# Fitting a nanobody to ribosomal protein S15a

A lone tryptophan sits on a helix of the target, a putative eukaryotic 40S ribosomal protein S15a. Around it lie isoleucine and phenylalanine side chains, bordered by lysines and arginines, and this surface was the site for a nanobody (VHH). All complexes described here were predicted, and each effect on binding was inferred from computed interface scores rather than measured.

Target sequence: MTMMSVLANALRCIAGAERRGKRQVLIRPSSKVVVKFLQVMQKHGYIGEFEIVDDHRAGKIVVNLNGRLNKCGAICPRFDCTARDFEKWVKNILPSRQFGFVVLTTSLGIMDHEEARARNTGGKVLGFFY

Starting nanobody: QLQLQESGPGLVKPSETLSLTCTVSGGSIKTEFVYWSWIRQPPGKGLEWIGHIYYSGKTDYNPSLENRVTISVDTSKNQFSLKLSSVTAADTAVYYCARTHVTALYPWEFDYRGQGTLVTVSS

In silico complex, binder last:
């Protein structure tokens, strides 16, 4: 199982739970990429707090939902994205320039496109939320 | 108006390779921010995503099938194809090619789809 498959499944579960109006969703397995992606979403207030539960296996994540998330998903396969490319990605995958975020993996870590622009770094596109 | 058409054999013997081609007309396969996707529907079951390819050749596959699936694209012929090896009766399904936006989450989230072709795996 690739990391993109794990991330894609996690984000699909979260999006589905939010669409159904659930206040909480359990996702598995826990992975470093999933956790870091959720941290970016939480930073911008699109999800509530989440807790990683050690089940002595691959782990689970309990995510609190606050009704602010419209959609999220992974972009598979990963696409190279330079700092010059951010506006193109925003224009083509987000509902507007003012709403939502493109998430990247960069040499400096996993971050949204605004942070990546501020740090003048590119990377590979992981996904989006809005 | 963009149209997609599946072609290939409707009957495949067990253990052999299922091979399908999707011909794209009314538009270019070299299109940014879309995937060229294969999905299938086994009899009496829901849609199952097989995989997709970007026009550059980069692919992603359903993990349950990835060791048996190859998707390829020929931009000069405006076509993309599916090969599924070592087939069994469980691979009997209606196979569809589709164009999906890179933000699609589910197999039914396509903007264009072929009419579908039934492929039966039988001796």
């Amino acid at each position: 199982m690739t990391m993109m498959s794990v991330l894609a499944n996690a984000l699909r579960c979260i999006a589905g739970a939010e669409r159904r109006g659930k206040r909480q969703v359990l996702i598995r397995p826990s992975s470093k990429v999933v956790v870091k992606f959720l941290q970016v979403m939480q930073k911008h207030g699109y999800i509530g707090e989440f807790e990683i539960v050690d089940d002595h296996r691959a782990g689970k994540i309990v995510v609190n939902l606050n009704g602010r998330l419209n959609k999220c998903g992974a972009i598979c396969p990963r696409f190279d994205c330079t700092a010059r490319d951010f506006e193109k990605w925003v224009k083509n995958i987000l509902p507007s320039r003012q709403f939502g975020f493109v998430v990247l993996t960069t040499s400096l870590g996993i971050m949204d496109h605004e942070e990546a622009r501020a740090r003048n770094t590119g990377g590979k596109v992981l996904g989006f939320f809005y | 108006q963009l149209q997609l058409q599946e072609s290939g054999p409707g009957l495949v013997k067990p253990s052999e390779t299922l091979s399908l081609t999707c011909t794209v007309s009314g538009g270019s396969i070299k299109t940014e921010f879309v995937y060229w996707s294969w999905i299938r529907q086994p009899p009496g079951k829901g849609l199952e995503w097989i995989g997709h390819i970007y026009y550059s050749g980069k692919t992603d596959y359903n993990p349950s099938l990835e060791n048996r699936v190859t998707i390829s694209v020929d931009t000069s012929k405006n076509q993309f194809s599916l090969k599924l090896s070592s087939v069994t009766a469980a691979d009997t399904a209606v196979y569809y090619c589709a164009r999906t936006h890179v933000t699609a989450l589910y197999p039914w989230e396509f903007d264009y789809r072929g009419q579908g072709t039934l492929v039966t795996v039988s001796s």

Residues are numbered sequentially along each chain, not by an antibody scheme. In the starting model, the binder's first variable loop, CDR1, lay against the helix bearing that tryptophan, Trp89. CDR2 covered the target loop from Cys76 to Phe79, and CDR3 reached from target Ile93 past Lys71 to Arg12 and Arg19. Each round tested changes to the best design so far, called the reference.

## CDR1 and CDR3 around the tryptophan helix

Round 1 introduced Phe33Tyr + Leu105Phe. Binder Phe33 had rested against target Lys88, Trp89 and Asn92, and binder Leu105 against target Lys71. The variant came out far behind in the prediction and could not be placed reliably on the target. Both changes added bulk, which may have disturbed the fit, but their effects could not be separated.

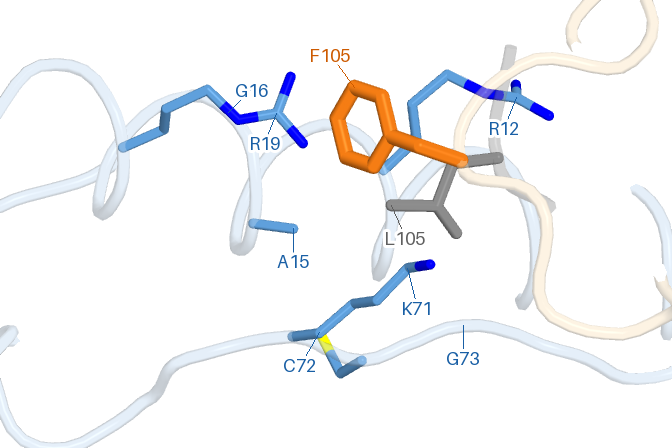
Leu105Phe near target Arg12, Arg19 and Lys71, with the old side chain in gray, the new one in orange and target residues in blue. Only one of the repeated predictions is pictured each time, with dashes for its possible hydrogen bonds; the description keeps to bonds found in a majority of the models.

Round 2 combined Phe33Tyr + Asp60Glu + Thr103Asn. Besides the helix contacts of binder Phe33, this involved binder Asp60, which touched target Cys76, and binder Thr103, which packed against target Ile93 and Phe128 while its backbone hydrogen-bonded to Lys71. The combination was far inferior by the score. Tyr33 and Glu60 kept the old partners, whereas Asn103 traded packing on Ile93 for a hydrogen bond to its backbone. Binder Leu105 moved from target Lys71 to Arg12 and Ala15, and binder Tyr106 lost its hydrogen bond to target Arg19, suggesting that CDR3 had shifted.

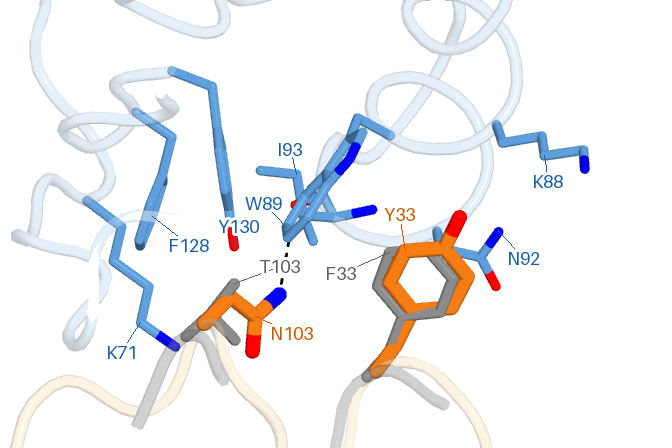
Thr103Asn and Phe33Tyr with target Lys71, Trp89, Ile93 and Phe128.

In round 3, Phe33Trp + Tyr54Val + Thr103Asp altered the binder residues lying on target Trp89, Phe79 and Ile93, respectively. By the model, this design was much less likely to bind, and no dependable pose emerged. A carboxylate beside nonpolar side chains could have been costly, as could the larger ring at position 33 or the missing ring at 54.

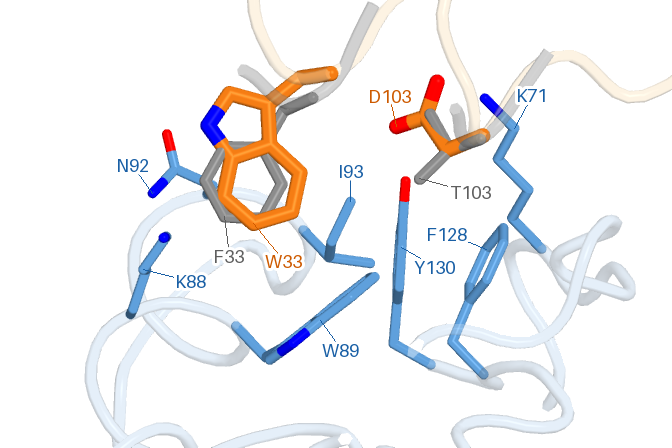
Phe33Trp and Thr103Asp beside target Lys88, Trp89, Ile93 and Phe128.

Round 4 tested Phe33Tyr alone, adding a hydroxyl to the ring that met target Lys88, Trp89 and Asn92. The change was computed to be strongly unfavorable. Tyrosine kept Trp89 and Asn92 but lost Lys88. The salt bridge from binder Glu32 to that lysine also disappeared, along with the hydrogen bond from binder Tyr106 to target Arg19. In this background, making room for the hydroxyl apparently unsettled contacts in two loops.

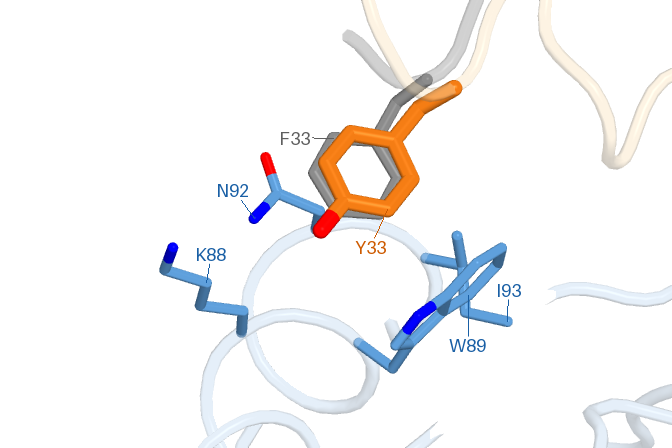
Phe33Tyr facing target Lys88, Trp89, Asn92 and Ile93.

## The hydrophobic patch and its charged border

Round 5 made Val102Ala + Thr103His, where the binder's valine had touched target Ile75 and its threonine had met target Lys71, Ile93 and Phe128. A much weaker binder was expected, and its position on the target was uncertain. Shrinking one side chain while enlarging its neighbor plausibly spoiled the match between CDR3 and the nonpolar surface.

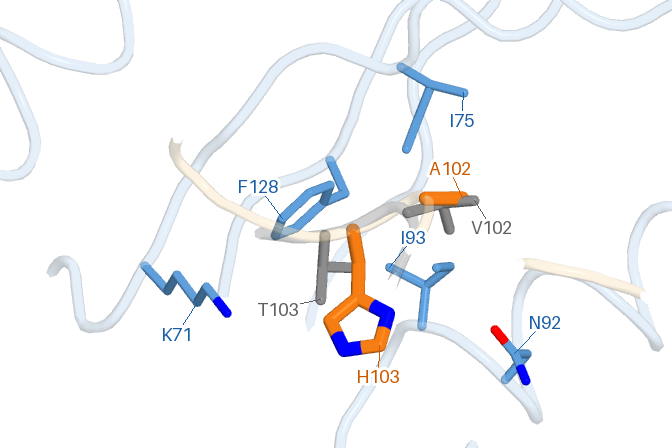
Val102Ala and Thr103His among target Lys71, Ile75, Ile93 and Phe128.

Round 6 paired Val102Met + Tyr106His. Binder Val102 had reached only target Ile75, while binder Tyr106 lay against target Arg12 and hydrogen-bonded to Arg19. The pair came out about level with the reference and was not kept. Methionine extended the packing to target Phe79 and Trp89, and binder Lys58 also gained Phe79. However, His106 held only Arg12, and binder His101 lost its contacts with target Asn92 and Ile93. Gains and losses may have cancelled.

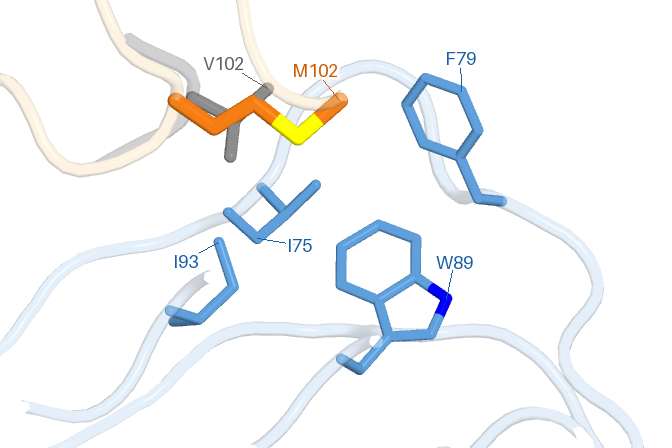
Val102Met with target Ile75, Phe79, Trp89 and Ile93.

Round 7 tried Phe33Asn + Val102Met, replacing the binder's ring on target Trp89 and its valine on target Ile75. The variant was far inferior by the score, with no trustworthy placement. Because methionine had been tolerated in round 6, suspicion fell on the small, polar asparagine, which could not supply the broad face of an aromatic ring.

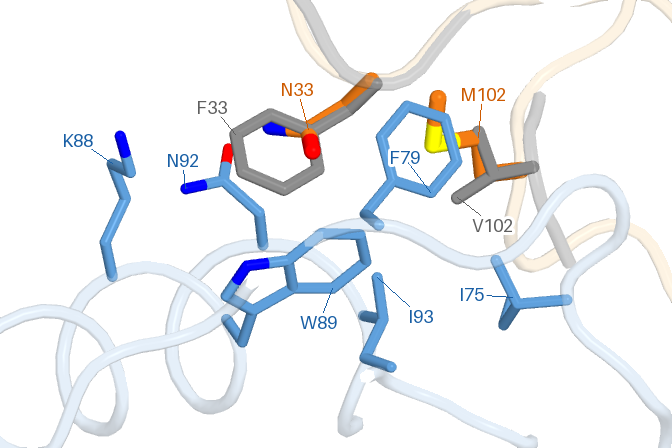
Phe33Asn and Val102Met near target Ile75, Phe79 and Trp89, with the variant laid onto the earlier design's pose.

In round 8, Glu32Asp + Leu105Tyr shortened the binder acid paired with target Lys88 and enlarged the binder residue resting on target Lys71. The prediction put this design far behind and gave it no convincing pose. Aspartate may have fallen short of the lysine, or tyrosine may have been too bulky. Round 1 had also placed a ring at position 105, but neither round isolated it.

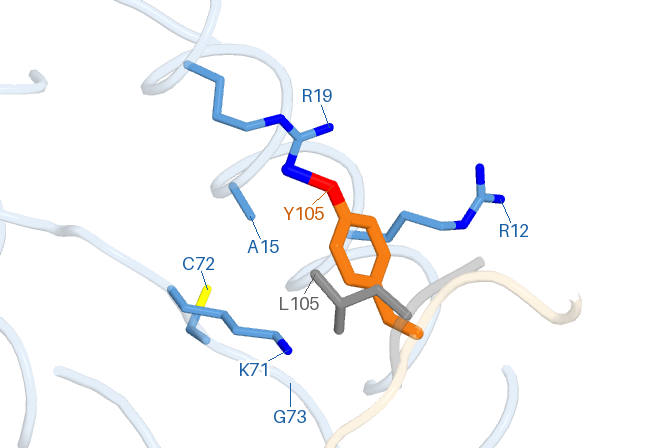
Leu105Tyr beside target Arg12, Ala15, Arg19 and Lys71.

Round 9 examined Thr103Asn by itself, at the binder position packed against target Ile93 and Phe128. It was computed to be unfavorable, though less severely than the combination in round 2. Asparagine preserved the Phe128 contact and the backbone hydrogen bond to target Lys71, but again replaced packing on Ile93 with a bond to its backbone. Threonine's methyl group probably suited this nonpolar spot better than an amide, which must shed water to form its bond.

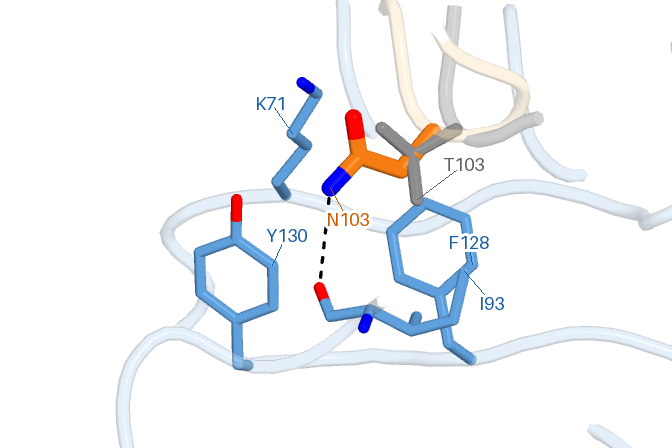
Thr103Asn with target Lys71, Ile93, Phe128 and Tyr130.

Round 10 changed three charged binder residues through Glu32Asp + Lys58Gly + Asp60Glu. They had contacted target Lys88, Pro77 and Cys76, respectively. Predicted binding was essentially unchanged, so the starting design remained the reference. Asp32 had no steady partner, Gly58 only grazed Pro77, and Glu60 brushed target Ser5, Ala8 and Cys76. Binder Val102 also lost target Ile75. These losses did not explain the even result, unless the original contacts had contributed little.

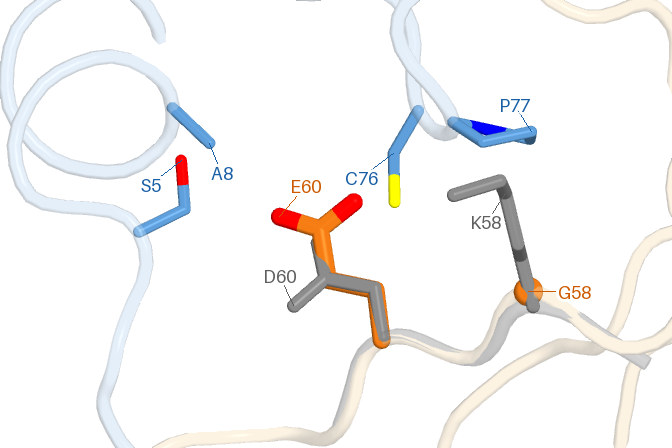
Asp60Glu and Lys58Gly near target Ser5, Ala8, Cys76 and Pro77, with the old binder laid onto the new pose.

Round 11 introduced Phe33Arg + Tyr106Lys, exchanging the binder rings that lay on the target's Trp89 helix and against its Arg12 and Arg19. Binding became much less likely, by the model, and no reliable complex was found. Both new side chains were positive and replaced residues beside positive target groups, so repulsion may have compounded the loss of aromatic packing.

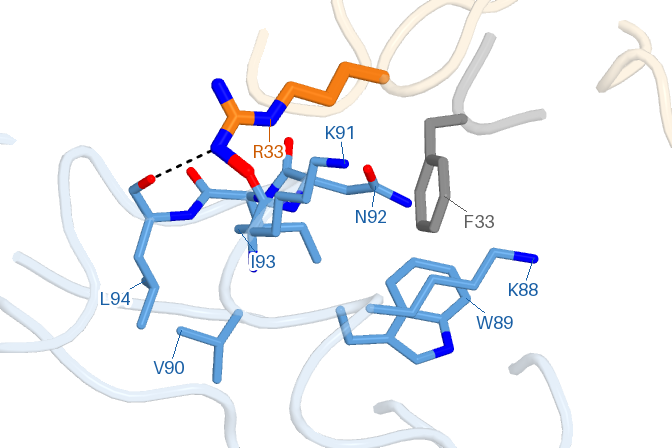
Phe33Arg beside target Lys88, Trp89, Asn92 and Ile93.

Round 12 made Val102Ile + Tyr106Phe, again changing the binder's contact with target Ile75 and its ring against target Arg12 and Arg19. This design was superior by the score and became the reference. Isoleucine retained Ile75 and added target Phe79 and Trp89, without the loss of binder His101 contacts seen in round 6. Phenylalanine gave up the hydrogen bond but packed against both arginines. Fuller nonpolar packing was a likely reason, although neither change could be credited alone.

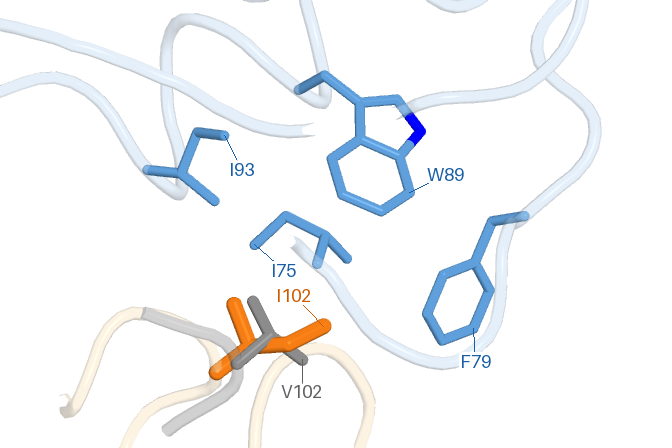
Val102Ile among target Ile75, Phe79, Trp89 and Ile93.

## The CDR2 edge and the arginine helix

Round 13 applied Glu32Asp + Tyr54Asn + Lys58Gly to the new reference, at binder positions that had touched target Lys88, Phe79 and Pro77, respectively. The result was expected to be a weaker binder. Asn54 still met Phe79, but Asp32 and Gly58 hardly reached their partners. Since those two changes had been tolerated in round 10, losing the ring at position 54 was the likeliest cause, though the backgrounds differed.

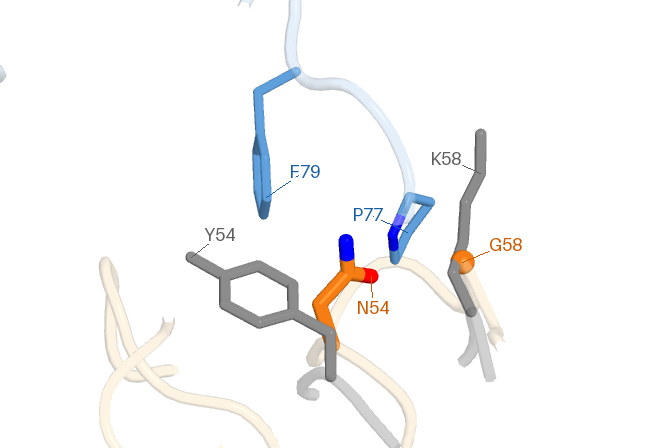
Tyr54Asn and Lys58Gly beside target Pro77 and Phe79.

In round 14, Leu105Ile moved the branch point of a binder side chain that now rested on target Lys71 and Cys72. It came out ahead in the prediction and was carried forward. Ile105 kept Lys71, and its backbone formed a hydrogen bond to target Arg12, while binder Tyr35 lost its packing on target Cys76. Branching nearer the backbone may have held CDR3 in a more suitable shape without adding volume.

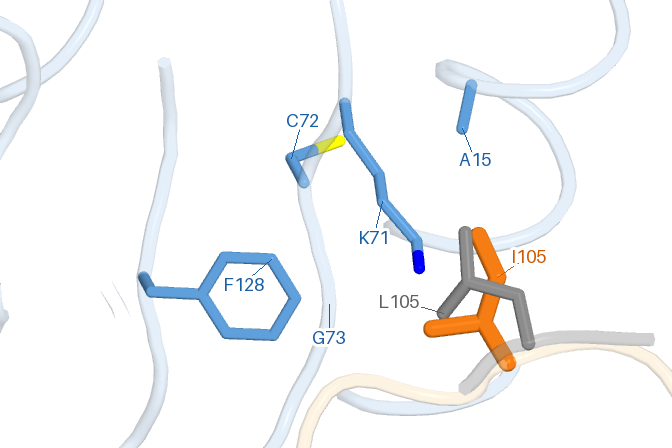
Leu105Ile with target Ala15, Lys71, Cys72 and Phe128.

Round 15 tested Phe33Ile + Tyr54Pro. In the reference, binder Phe33 covered target Lys88, Trp89, Asn92 and Ile93, and binder Tyr54 lay on target Phe79. The pair was computed to be highly unfavorable, leaving the binding pose unresolved. Removing both rings probably sacrificed broad contact surfaces, and proline may also have distorted the CDR2 backbone.

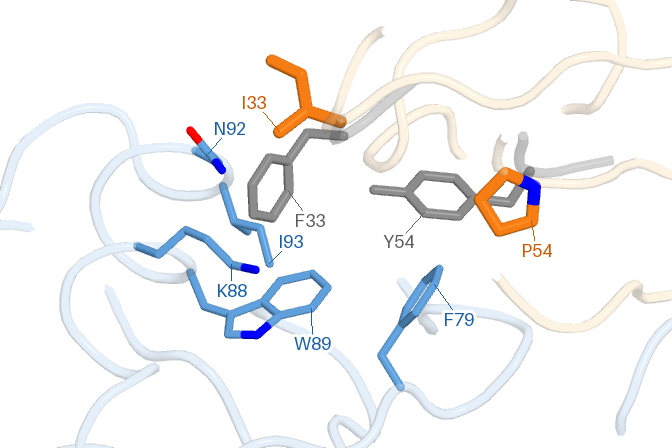
Phe33Ile and Tyr54Pro near target Phe79, Lys88, Trp89 and Asn92.

Round 16 combined Phe33Tyr + Lys58Gly + Thr59Ser. Binder Phe33 had the same helix contacts, binder Lys58 touched target Pro77 and hydrogen-bonded to the Arg78 backbone, and binder Thr59 skimmed Pro77. The variant was expected to be a stronger binder and became the reference.

Tyr33 kept target Lys88, Trp89 and Asn92 but not Ile93, while Gly58 and Ser59 made only glancing contacts. Binder Asp60 left target Cys76 for a salt bridge with Arg12, binder Trp49 gained packing on that arginine, and binder Tyr54 added target Pro77. The salt bridge from binder Glu32 to Lys88 was lost, as was the hydrogen bond from binder His52 to the Cys76 backbone. Smaller CDR2 side chains may have let the nanobody settle differently and accommodate the tyrosine that had been so costly in round 4, although the intervening CDR3 changes could also have mattered.

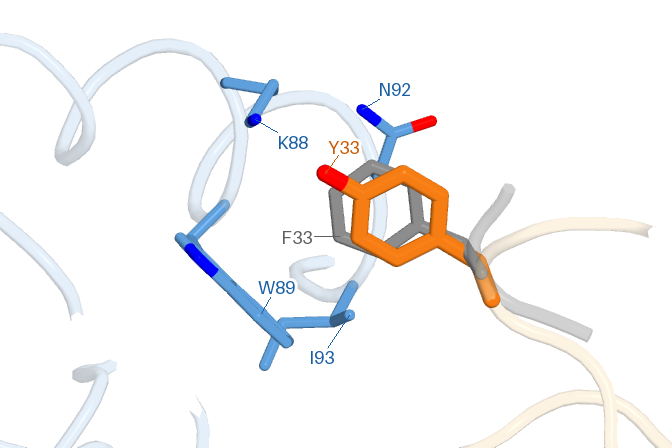
Phe33Tyr with target Lys88, Trp89, Asn92 and Ile93.

Round 17 made Trp108Gln, replacing a binder ring that leaned on target Arg19. The score did not clearly separate the two designs, and the reference stood. Glutamine scarcely reached Arg19, and binder Tyr33 lost its packing on target Lys88, suggesting that both contacts were dispensable in this setting.

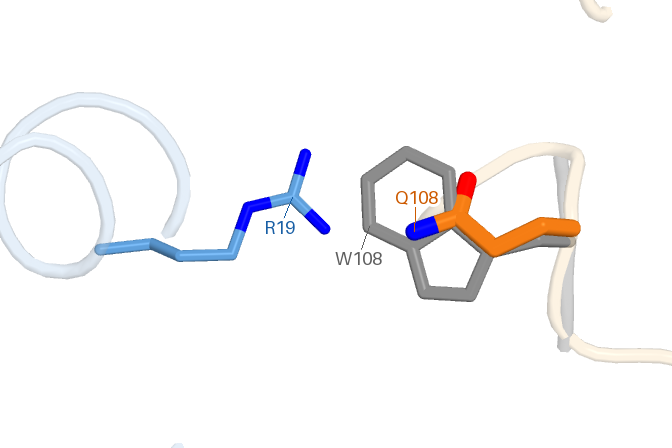
Trp108Gln beside target Arg19.

## The interface as a whole

The best design was that of round 16, carrying Phe33Tyr + Lys58Gly + Thr59Ser + Val102Ile + Leu105Ile + Tyr106Phe. It was far superior to the start by the score, and its interface was predicted with confidence.

Final nanobody: QLQLQESGPGLVKPSETLSLTCTVSGGSIKTEYVYWSWIRQPPGKGLEWIGHIYYSGGSDYNPSLENRVTISVDTSKNQFSLKLSSVTAADTAVYYCARTHITAIFPWEFDYRGQGTLVTVSS

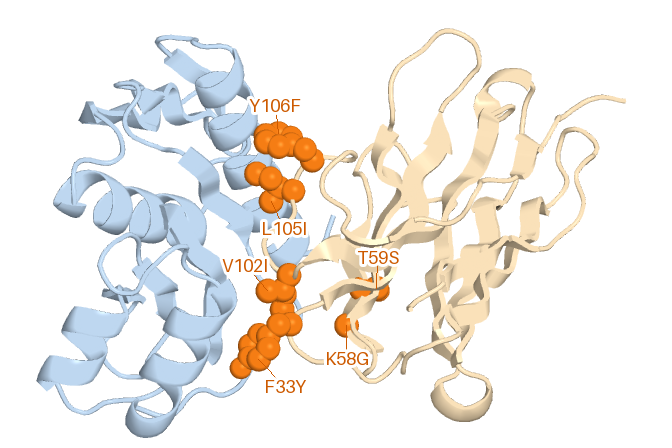
The final complex, with the target in pale blue, the binder in pale orange and side chains that differ from the start as orange spheres.

The predictions favored a binder that covered the target's nonpolar center with compact, branched CDR3 side chains: Ile102 on target Ile75 and Phe79, Thr103 on target Ile93 and Phe128, and Ile105 along target Lys71. Around these they favored aromatic rings, with binder position 33 on the Trp89 helix, Tyr54 on target Pro77 and Phe79, and Phe106 on target Ala15, Gly16 and Arg19. In the final model, binder Tyr35 and His101 also hydrogen-bonded to the target backbone, and binder Asp60 and Glu109 paired with target Arg12 and Lys71, although none of these was tested alone. Binder positions 58 and 59 accepted small residues, and 108 did not need its ring.

The predictions disfavored asparagine at binder position 103. They also went against every combination that removed the ring at 33 or 54, put a ring at 105, or placed positive side chains at 33 and 106 against the target's basic border. Tyrosine at 33 depended on context: it was disfavored alone in the starting design and accepted only alongside the altered CDR2 and CDR3.